Reading side-chain substitutions in a nanobody against a Salmonella protein

The target is a putative inner membrane protein from Salmonella enterica, and the sequence used here may be just one domain of it.

Target sequence: MLSLTPDALNLSGNDFFKFWVSGNQRDKLRAGVYLLGVEDATENKLWCGYALFKTLTLNELVYVSLKNKTNEELSSRAAELIINKLIEYPCNI

The binder is a nanobody, a single antibody domain of 114 residues with three binding loops, CDR1 to CDR3.

Starting design: DVQLQESGGGLVQAGGSLRLSCAASGSIASILDIGWWRQAPGKEREFVARIYSSGTKQLADSVKGRFTISIDSAENTLALQMNRLKPEDTAVYYCFAVLDGQYWGQGTQVTVSS

Co-folded model of the target and the binder:
Amino acid sequence: MLSLTPDALNLSGNDFFKFWVSGNQRDKLRAGVYLLGVEDATENKLWCGYALFKTLTLNELVYVSLKNKTNEELSSRAAELIINKLIEYPCNI
Amino acid sequence: DVQLQESGGGLVQAGGSLRLSCAASGSIASILDIGWWRQAPGKEREFVARIYSSGTKQLADSVKGRFTISIDSAENTLALQMNRLKPEDTAVYYCFAVLDGQYWGQGTQVTVSS
């Protein structure tokens, strides 16, 4: 029996962060597009930051959040880790 | 849809305690985050405490050691135990949850007299 879970195909936080901080331009681009995709899919529904942050500032907040996590904490899905930081900024404040 | 209803606010003397409750109606199985924000007169709404779906808790520095956040999933309620209250804790306290969108309660007034 294949040992697959619903999350088996998702990018881990470890791999996402490795690509994001890589010296390899292709890996950086892939991580950047992934991050923007998560932000686009969830903005104005789960969190709001457009009025408060430029994209670069928002990405820096996510970067600091992930940089401070242990390898064990980064074993979760990258999207989950990103969303958990973004939802700290609710709409309608 | 989820609706949030706060209760337990009131007037208390400095040094006293209050326990706020937030009842959630509807499905909360997919909660990403649930917690408390507060707004004092003339100020912006500010974060107080939250629980992520993982069970990890976060509290604002101004309330650490005095406030405790907990959730009773069987009763679909969130609680905020507030001890050693100070006049600067005076505010309307809002329950807040993120699921498939954002949900705010109507707020409950907490007033701490000197």

Residues are numbered sequentially along each chain, not by an antibody convention. None of these binders has been made or assayed, so every structure and every effect on binding is a prediction.

The site on the target has a helical part, with Glu80, Ile83, Asn84, Ile87 and Glu88, and a loop part, with Lys45, Leu46, Trp47, Pro90, Cys91 and Ile93. In the starting design, the binder's Asp33, Arg50 and Tyr52 face the helical part, and its Trp37, Arg45, Phe96 and Gln102 face the loops. Its Val98 touches both. Each candidate is made from the best design so far and compared with it.

Candidate 1 changes the binder's Phe96 to Tyr, and predicted affinity is far lower. In the starting design this CDR3 ring lies against the target's Pro90, a typical nonpolar pairing. Tyrosine adds only a hydroxyl, yet the binder can no longer be placed reliably. The hydroxyl may lack room or a hydrogen-bond partner. The substitution is dropped.

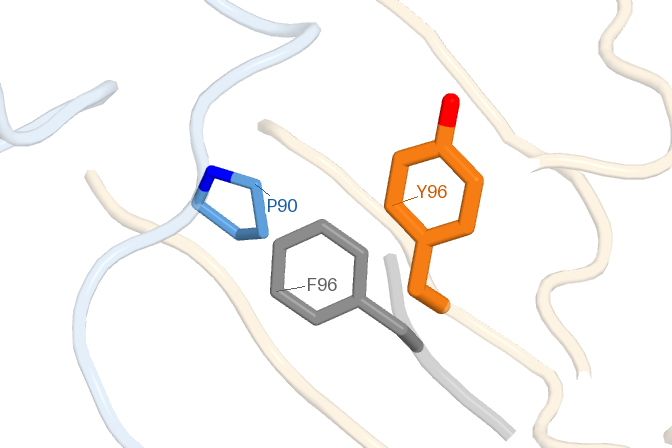
Phe96 to Tyr beside the target's Pro90, with the old side chain gray, the new one orange and target residues blue. Here and below, any dashes link polar atoms that lie close in one sampled model; a bond that most other predictions lack is treated as absent in the text.

Candidate 2, Arg50 to Lys, is far inferior by the score. The CDR2 arginine rests against the target's Glu88, whereas the lysine variant has no dependable binding position. Lysine keeps the positive charge but is shorter and lacks the flat guanidinium group, so shape or reach may matter here. Arg50 stays.

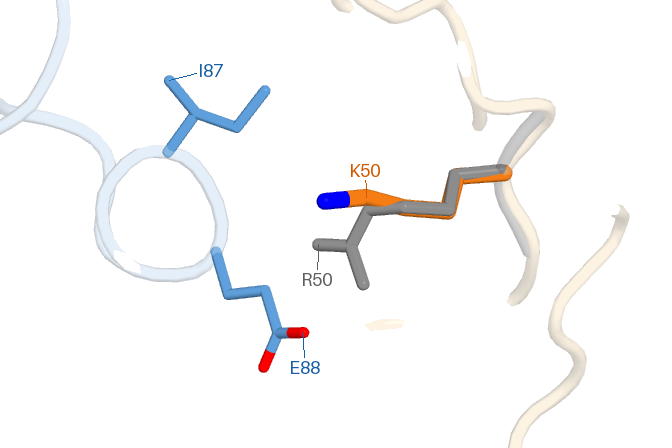
Arg50 to Lys, overlaid on the earlier pose, with the target's Ile87 and Glu88.

Candidate 3 combines Leu99 to Ile with Gln102 to Leu, and its predicted affinity is much lower. In CDR3, Leu99 only grazes the target's Leu46, while Gln102 hydrogen-bonds to the backbone of Leu46 and Cys91 and packs against both and Pro90. Leucine cannot make those bonds, which may be why the modelled complex becomes uncertain, but the two effects cannot be separated. Neither is kept.

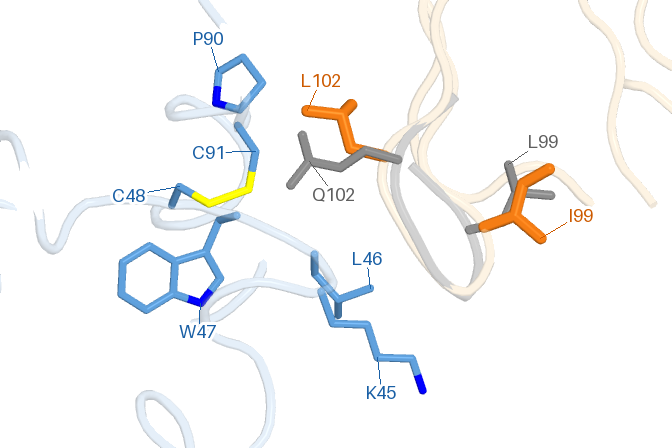
Gln102 to Leu and Leu99 to Ile, overlaid on the earlier pose, near target residues including Leu46, Pro90 and Cys91.

With Ser53 to Arg, candidate 4 is much inferior by the score. This CDR2 serine has no consistent contact with the target, and the arginine variant gives no trustworthy arrangement to inspect. The contacts therefore do not explain the loss, and the starting design stands.

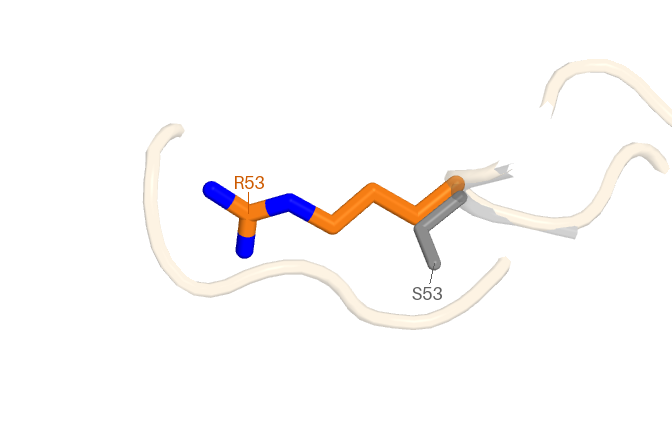
Ser53 to Arg, overlaid on the earlier pose, with no target residue near enough to draw.

Candidate 5 takes Leu99 to Tyr, and predicted affinity is about unchanged. Both side chains merely brush the target's Leu46. The position seems to lie at the rim of the interface, where a larger ring neither clashes nor adds much. Leu99 is retained.

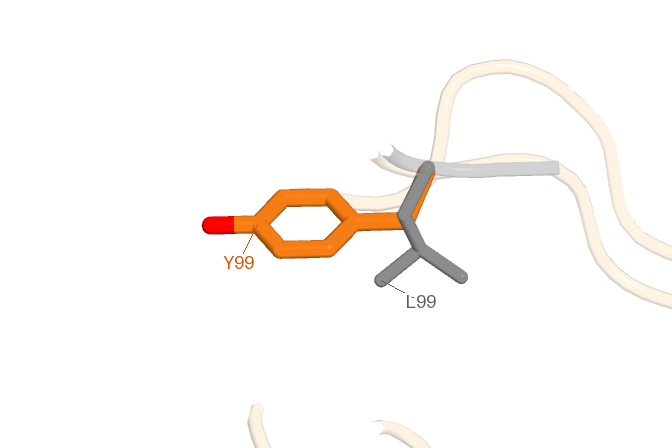
Leu99 to Tyr, with no target residue near enough to draw.

Candidate 6 pairs Leu32 to Tyr with Ser53 to Arg, and predicted affinity is higher. In CDR1, Leu32 only skims the target's Leu46, Ile83 and Ile87, but the larger tyrosine packs against Leu46 and Ile83. Arg53 forms a salt bridge with the target's Glu80, and the binder's Gln102 gains a hydrogen bond to the backbone of the target's Lys45.

Arg53 alone fares badly in candidate 4, so its effect depends on its surroundings. Perhaps the tyrosine seats the binder so that the arginine can meet Glu80, although Tyr32 is not tried alone. Both are carried forward in the new best design so far.

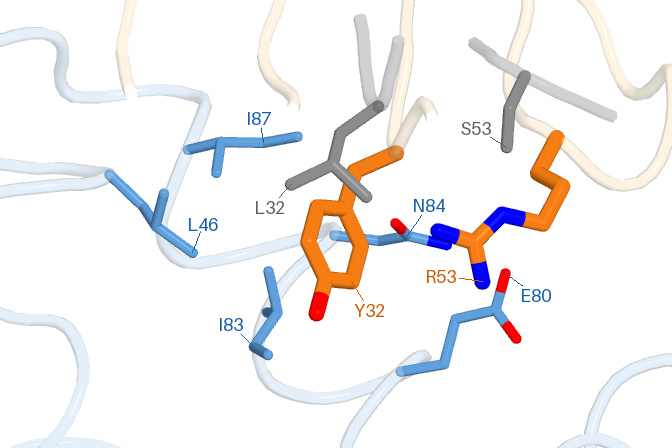
Leu32 to Tyr and Ser53 to Arg, with the target's Leu46, Glu80, Ile83, Asn84 and Ile87.

For candidate 7, Tyr32 to Asn, predicted affinity is far lower. The tyrosine covers the target's Leu46 and Ile83, and with asparagine the binding position is unresolved. A short, polar side chain is probably a poor match for these two hydrophobic residues. Tyr32 stays.

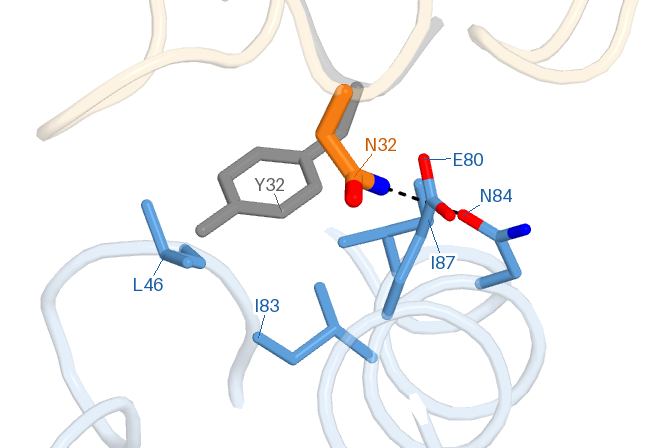
Tyr32 to Asn near target residues including Leu46 and Ile83.

Candidate 8 changes Val98 to Phe and is far inferior by the score. This CDR3 valine sits against the target's Leu46 and Ile87. Phenylalanine is also hydrophobic, but the variant finds no convincing fit, which suggests that the space is too small for a ring. Valine is kept.

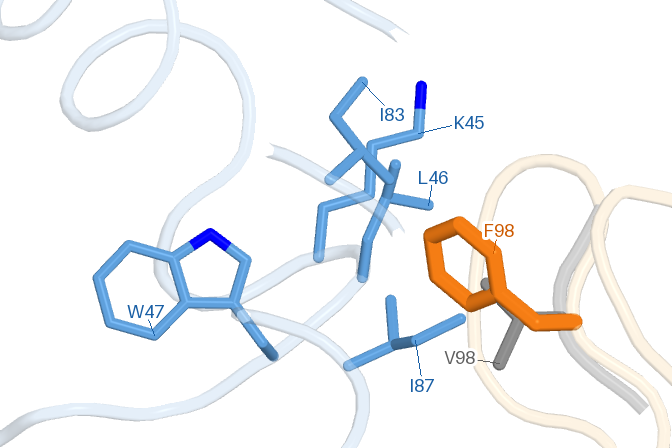
Val98 to Phe, overlaid on the earlier pose, near target residues including Leu46 and Ile87.

Candidate 9 carries Ala29 to Ser and Tyr32 to Leu, and predicted affinity is much lower. Ala29, in CDR1, has no lasting target contact, while Tyr32 packs on the target's Leu46 and Ile83. The variant cannot be placed with confidence. Apart from Ser29 it is identical to candidate 4, so losing the tyrosine is the likelier cause. Both substitutions are discarded.

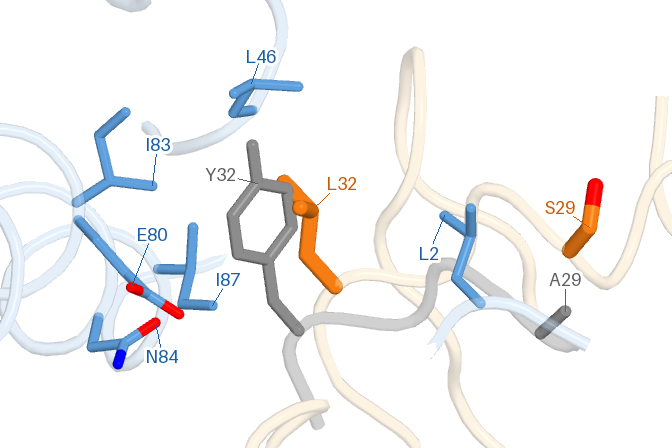
Tyr32 to Leu and Ala29 to Ser, near target residues including Leu46, Ile83 and Ile87.

In candidate 10, Arg53 to Asn and Gln102 to Glu give a design that is far inferior by the score, with no reliable model of the complex. Asparagine cannot form the salt bridge to the target's Glu80. Glutamate has the shape of glutamine but cannot normally donate hydrogen bonds, which may cost the links to the backbone of the target's Lys45 and Cys91. Either could account for the loss, and neither is kept.

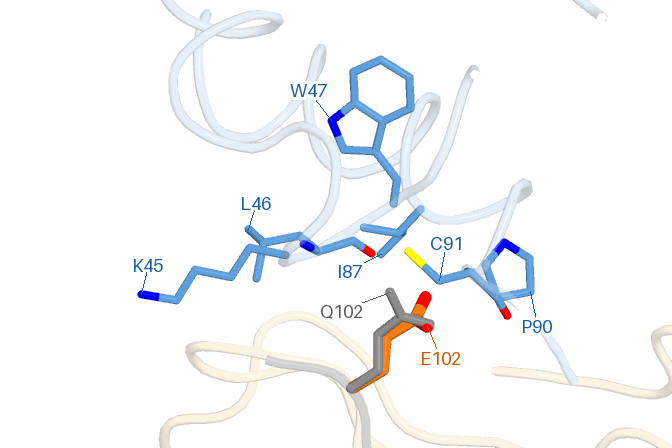
Gln102 to Glu, overlaid on the earlier pose, near target residues including Lys45, Pro90 and Cys91.

Candidate 11 tries Phe96 to Tyr again, now alongside Tyr32 and Arg53, and predicted affinity is far lower. The phenylalanine still lies on the target's Pro90, and the tyrosine again leaves the placement in doubt. The same result in two backgrounds suggests a local intolerance of the hydroxyl. Phe96 remains.

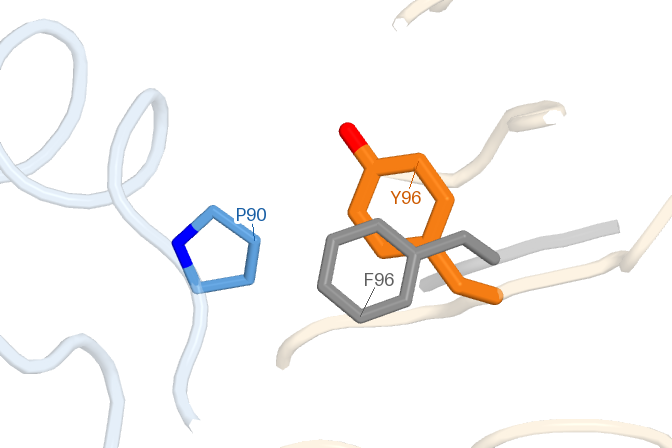
Phe96 to Tyr beside the target's Pro90.

Candidate 12 takes Asp33 to Gly, and predicted affinity is far higher. The CDR1 aspartate presses against the target's Ile87. Glycine hardly reaches that residue, and the binder's Tyr52 now packs on it, a contact also seen in the starting design. Holding a carboxylate against a hydrophobic side chain strips it of water with little in return, so removing it probably relieves a penalty. With Gly33, this becomes the best design so far.

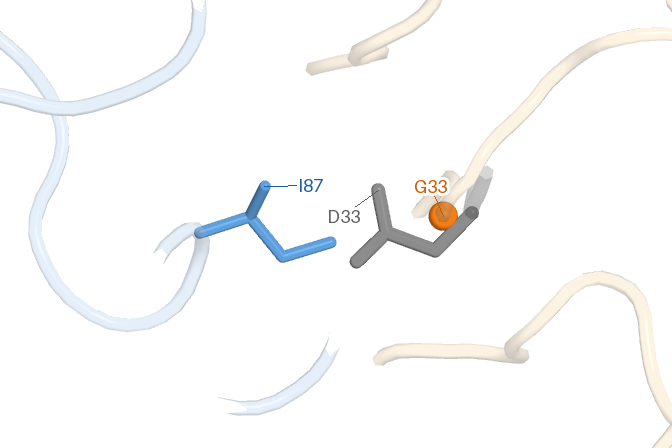
Asp33 to Gly beside the target's Ile87.

Candidate 13, with Val98 to Met and Gln102 to Asp, is much inferior by the score, and its binding position is uncertain. The longer methionine may crowd the target's Leu46 and Ile87, where valine fits. Aspartate is shorter than glutamine and charged, and may miss the backbone of the target's Lys45 and Cys91. The blame cannot be divided, and both are dropped.

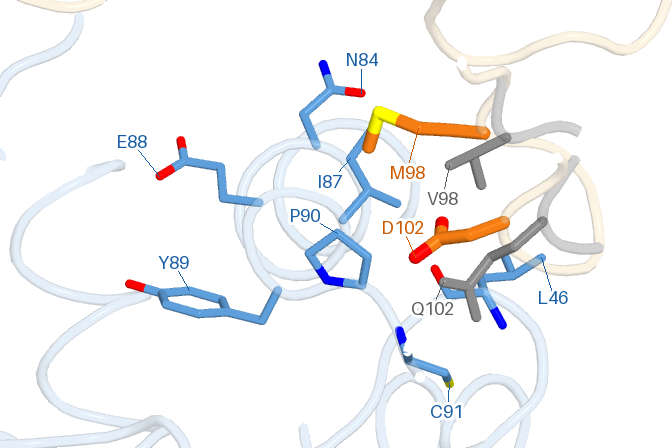
Gln102 to Asp and Val98 to Met, overlaid on the earlier pose, near target residues including Leu46, Ile87 and Cys91.

Candidate 14 joins Arg50 to Met with Leu99 to Ser, and predicted affinity is far lower. No dependable complex emerges. Methionine removes the charged group beside the target's Glu88, while serine replaces a residue that scarcely meets the target's Leu46. Candidates 2 and 5 make position 50 the stronger suspect, without proving it. Neither is carried forward.

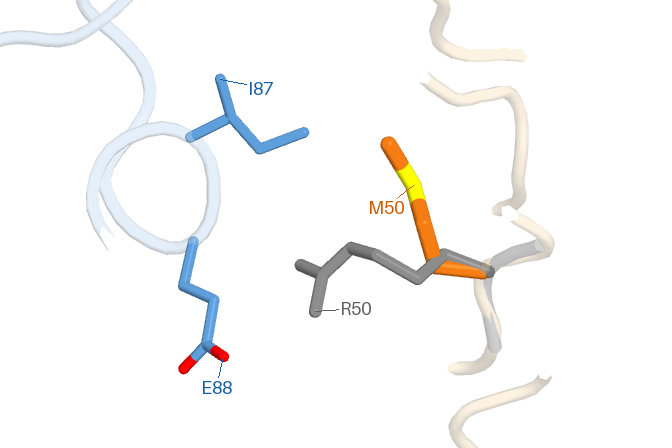
Arg50 to Met, overlaid on the earlier pose, with the target's Ile87 and Glu88.

Candidate 15 changes Gln102 to Met, and predicted affinity is lower. Methionine packs broadly against the target's Lys45, Leu46, Trp47, Pro90 and Cys91, but the glutamine's hydrogen bonds to the backbone of Lys45 and Cys91 are gone. Wider nonpolar contact apparently does not repay their loss, so Gln102 stays.

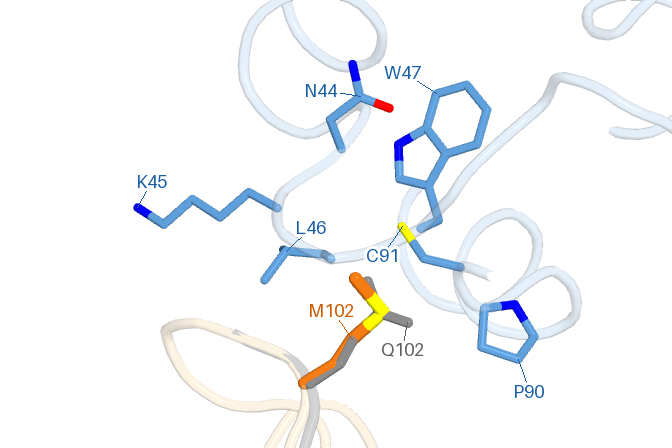
Gln102 to Met among the target's Asn44, Lys45, Leu46, Trp47, Pro90 and Cys91.

With Arg53 to Val, candidate 16 is inferior by the score. Valine still touches the target's Glu80 but cannot pair with its charge, and a new contact between the binder's Tyr32 and the target's Ile87 does not make up the difference. This single substitution suggests that the salt bridge contributes when Tyr32 is present. Arg53 is kept.

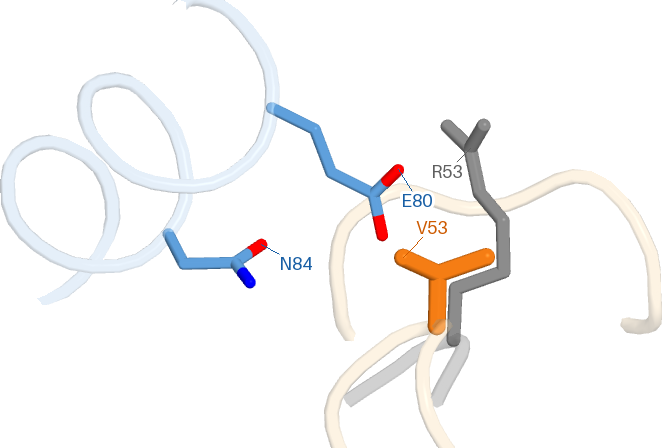
Arg53 to Val beside the target's Glu80 and Asn84.

Candidate 17 combines Asp100 to Thr with Gly101 to Ala, and predicted affinity is lower. Before and after, both CDR3 positions make only glancing contact with the target's Lys45 and Leu46, so the contacts do not explain the result. Glycine and aspartate often suit tight turns, and the loop's own shape may be affected. Both original residues stay.

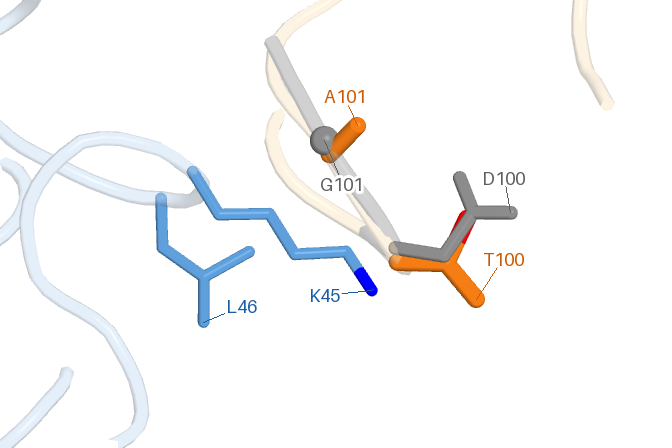
Asp100 to Thr and Gly101 to Ala, with the target's Lys45 and Leu46.

Candidate 18 makes Tyr32 to Phe and Tyr52 to Trp, and it is far inferior by the score. Tyr32 lies on the target's Leu46 and Ile83, and Tyr52 on its Asn84 and Ile87. Both positions remain aromatic, yet the binder cannot be positioned reliably. The missing hydroxyls or the bulk of tryptophan could be responsible. Both tyrosines are retained.

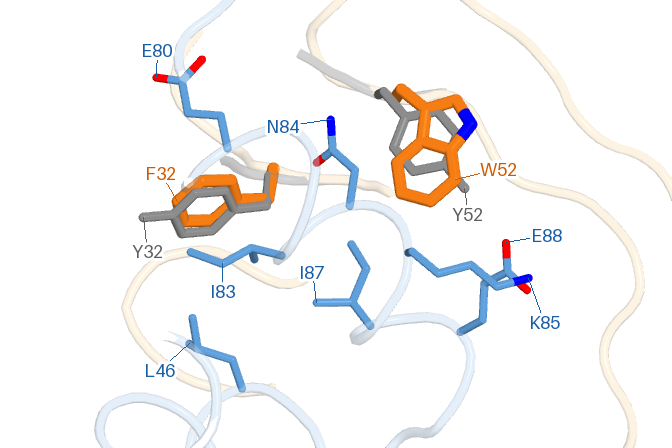
Tyr32 to Phe and Tyr52 to Trp, near target residues including Leu46, Ile83, Asn84 and Ile87.

Candidate 19 takes Gly33 to Ser, and predicted affinity is essentially level. Serine, like glycine, only grazes the target's Ile87, though the binder's Tyr52 loses its packing there. The gain in candidate 12 therefore seems to owe more to removing aspartate than to that tyrosine contact or to anything unique to glycine. Gly33 is kept.

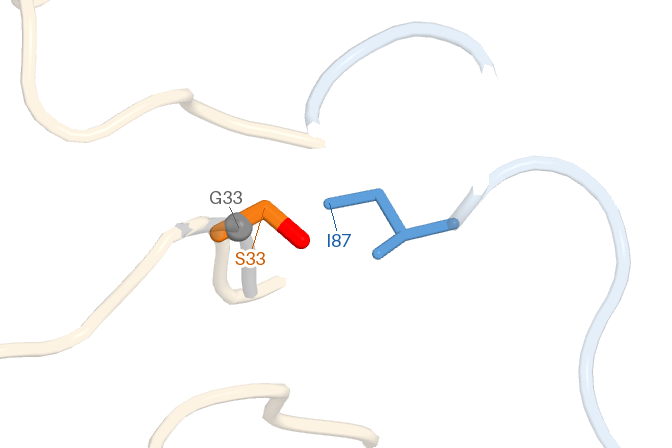
Gly33 to Ser beside the target's Ile87.

The best design overall is candidate 12, which differs from the start by Leu32 to Tyr, Asp33 to Gly and Ser53 to Arg. Its predicted affinity is far higher than that of the starting design, and its interface is modelled with confidence.

Final design: DVQLQESGGGLVQAGGSLRLSCAASGSIASIYGIGWWRQAPGKEREFVARIYRSGTKQLADSVKGRFTISIDSAENTLALQMNRLKPEDTAVYYCFAVLDGQYWGQGTQVTVSS

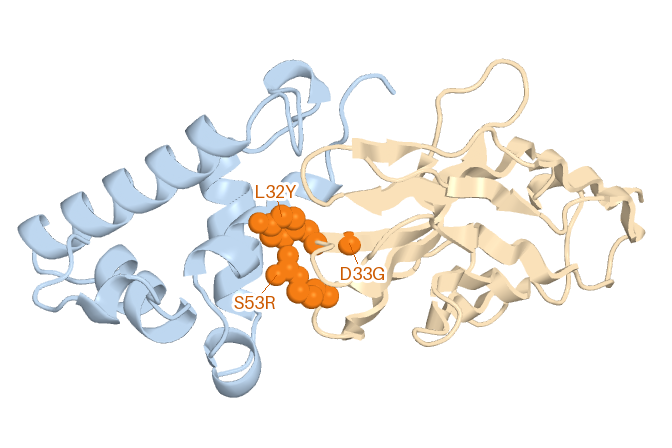
The whole final complex, with the target pale blue, the binder pale orange and the side chains that differ from the start as orange spheres.

For this target, the predictions favor a binder that covers the hydrophobic patch of Leu46, Ile83 and Ile87 with side chains of the appropriate size: tyrosine at binder position 32, a compact valine at 98 and tyrosine at 52. Position 33, facing the target's Ile87, does best small and uncharged, as glycine or serine. The target's Glu88 and Glu80 are best met by arginines at 50 and 53, the latter helping only in designs that also have Tyr32.

On the loop side, the predictions favor glutamine at binder position 102, to hydrogen-bond with the backbone of the target's Lys45 and Cys91, and phenylalanine at 96, against its Pro90. The binder's framework residues Trp37 and Trp104 also pack on Pro90 and Ile93, and its Arg45 on Ile93, though none of these is varied. Position 99 accepts leucine or tyrosine. The choices to avoid are aspartate at 33, a hydroxyl on the ring at 96, a bulky ring at 98, lysine at 50, a smaller side chain at 32, and any trade of the hydrogen bonds at 102 for nonpolar packing.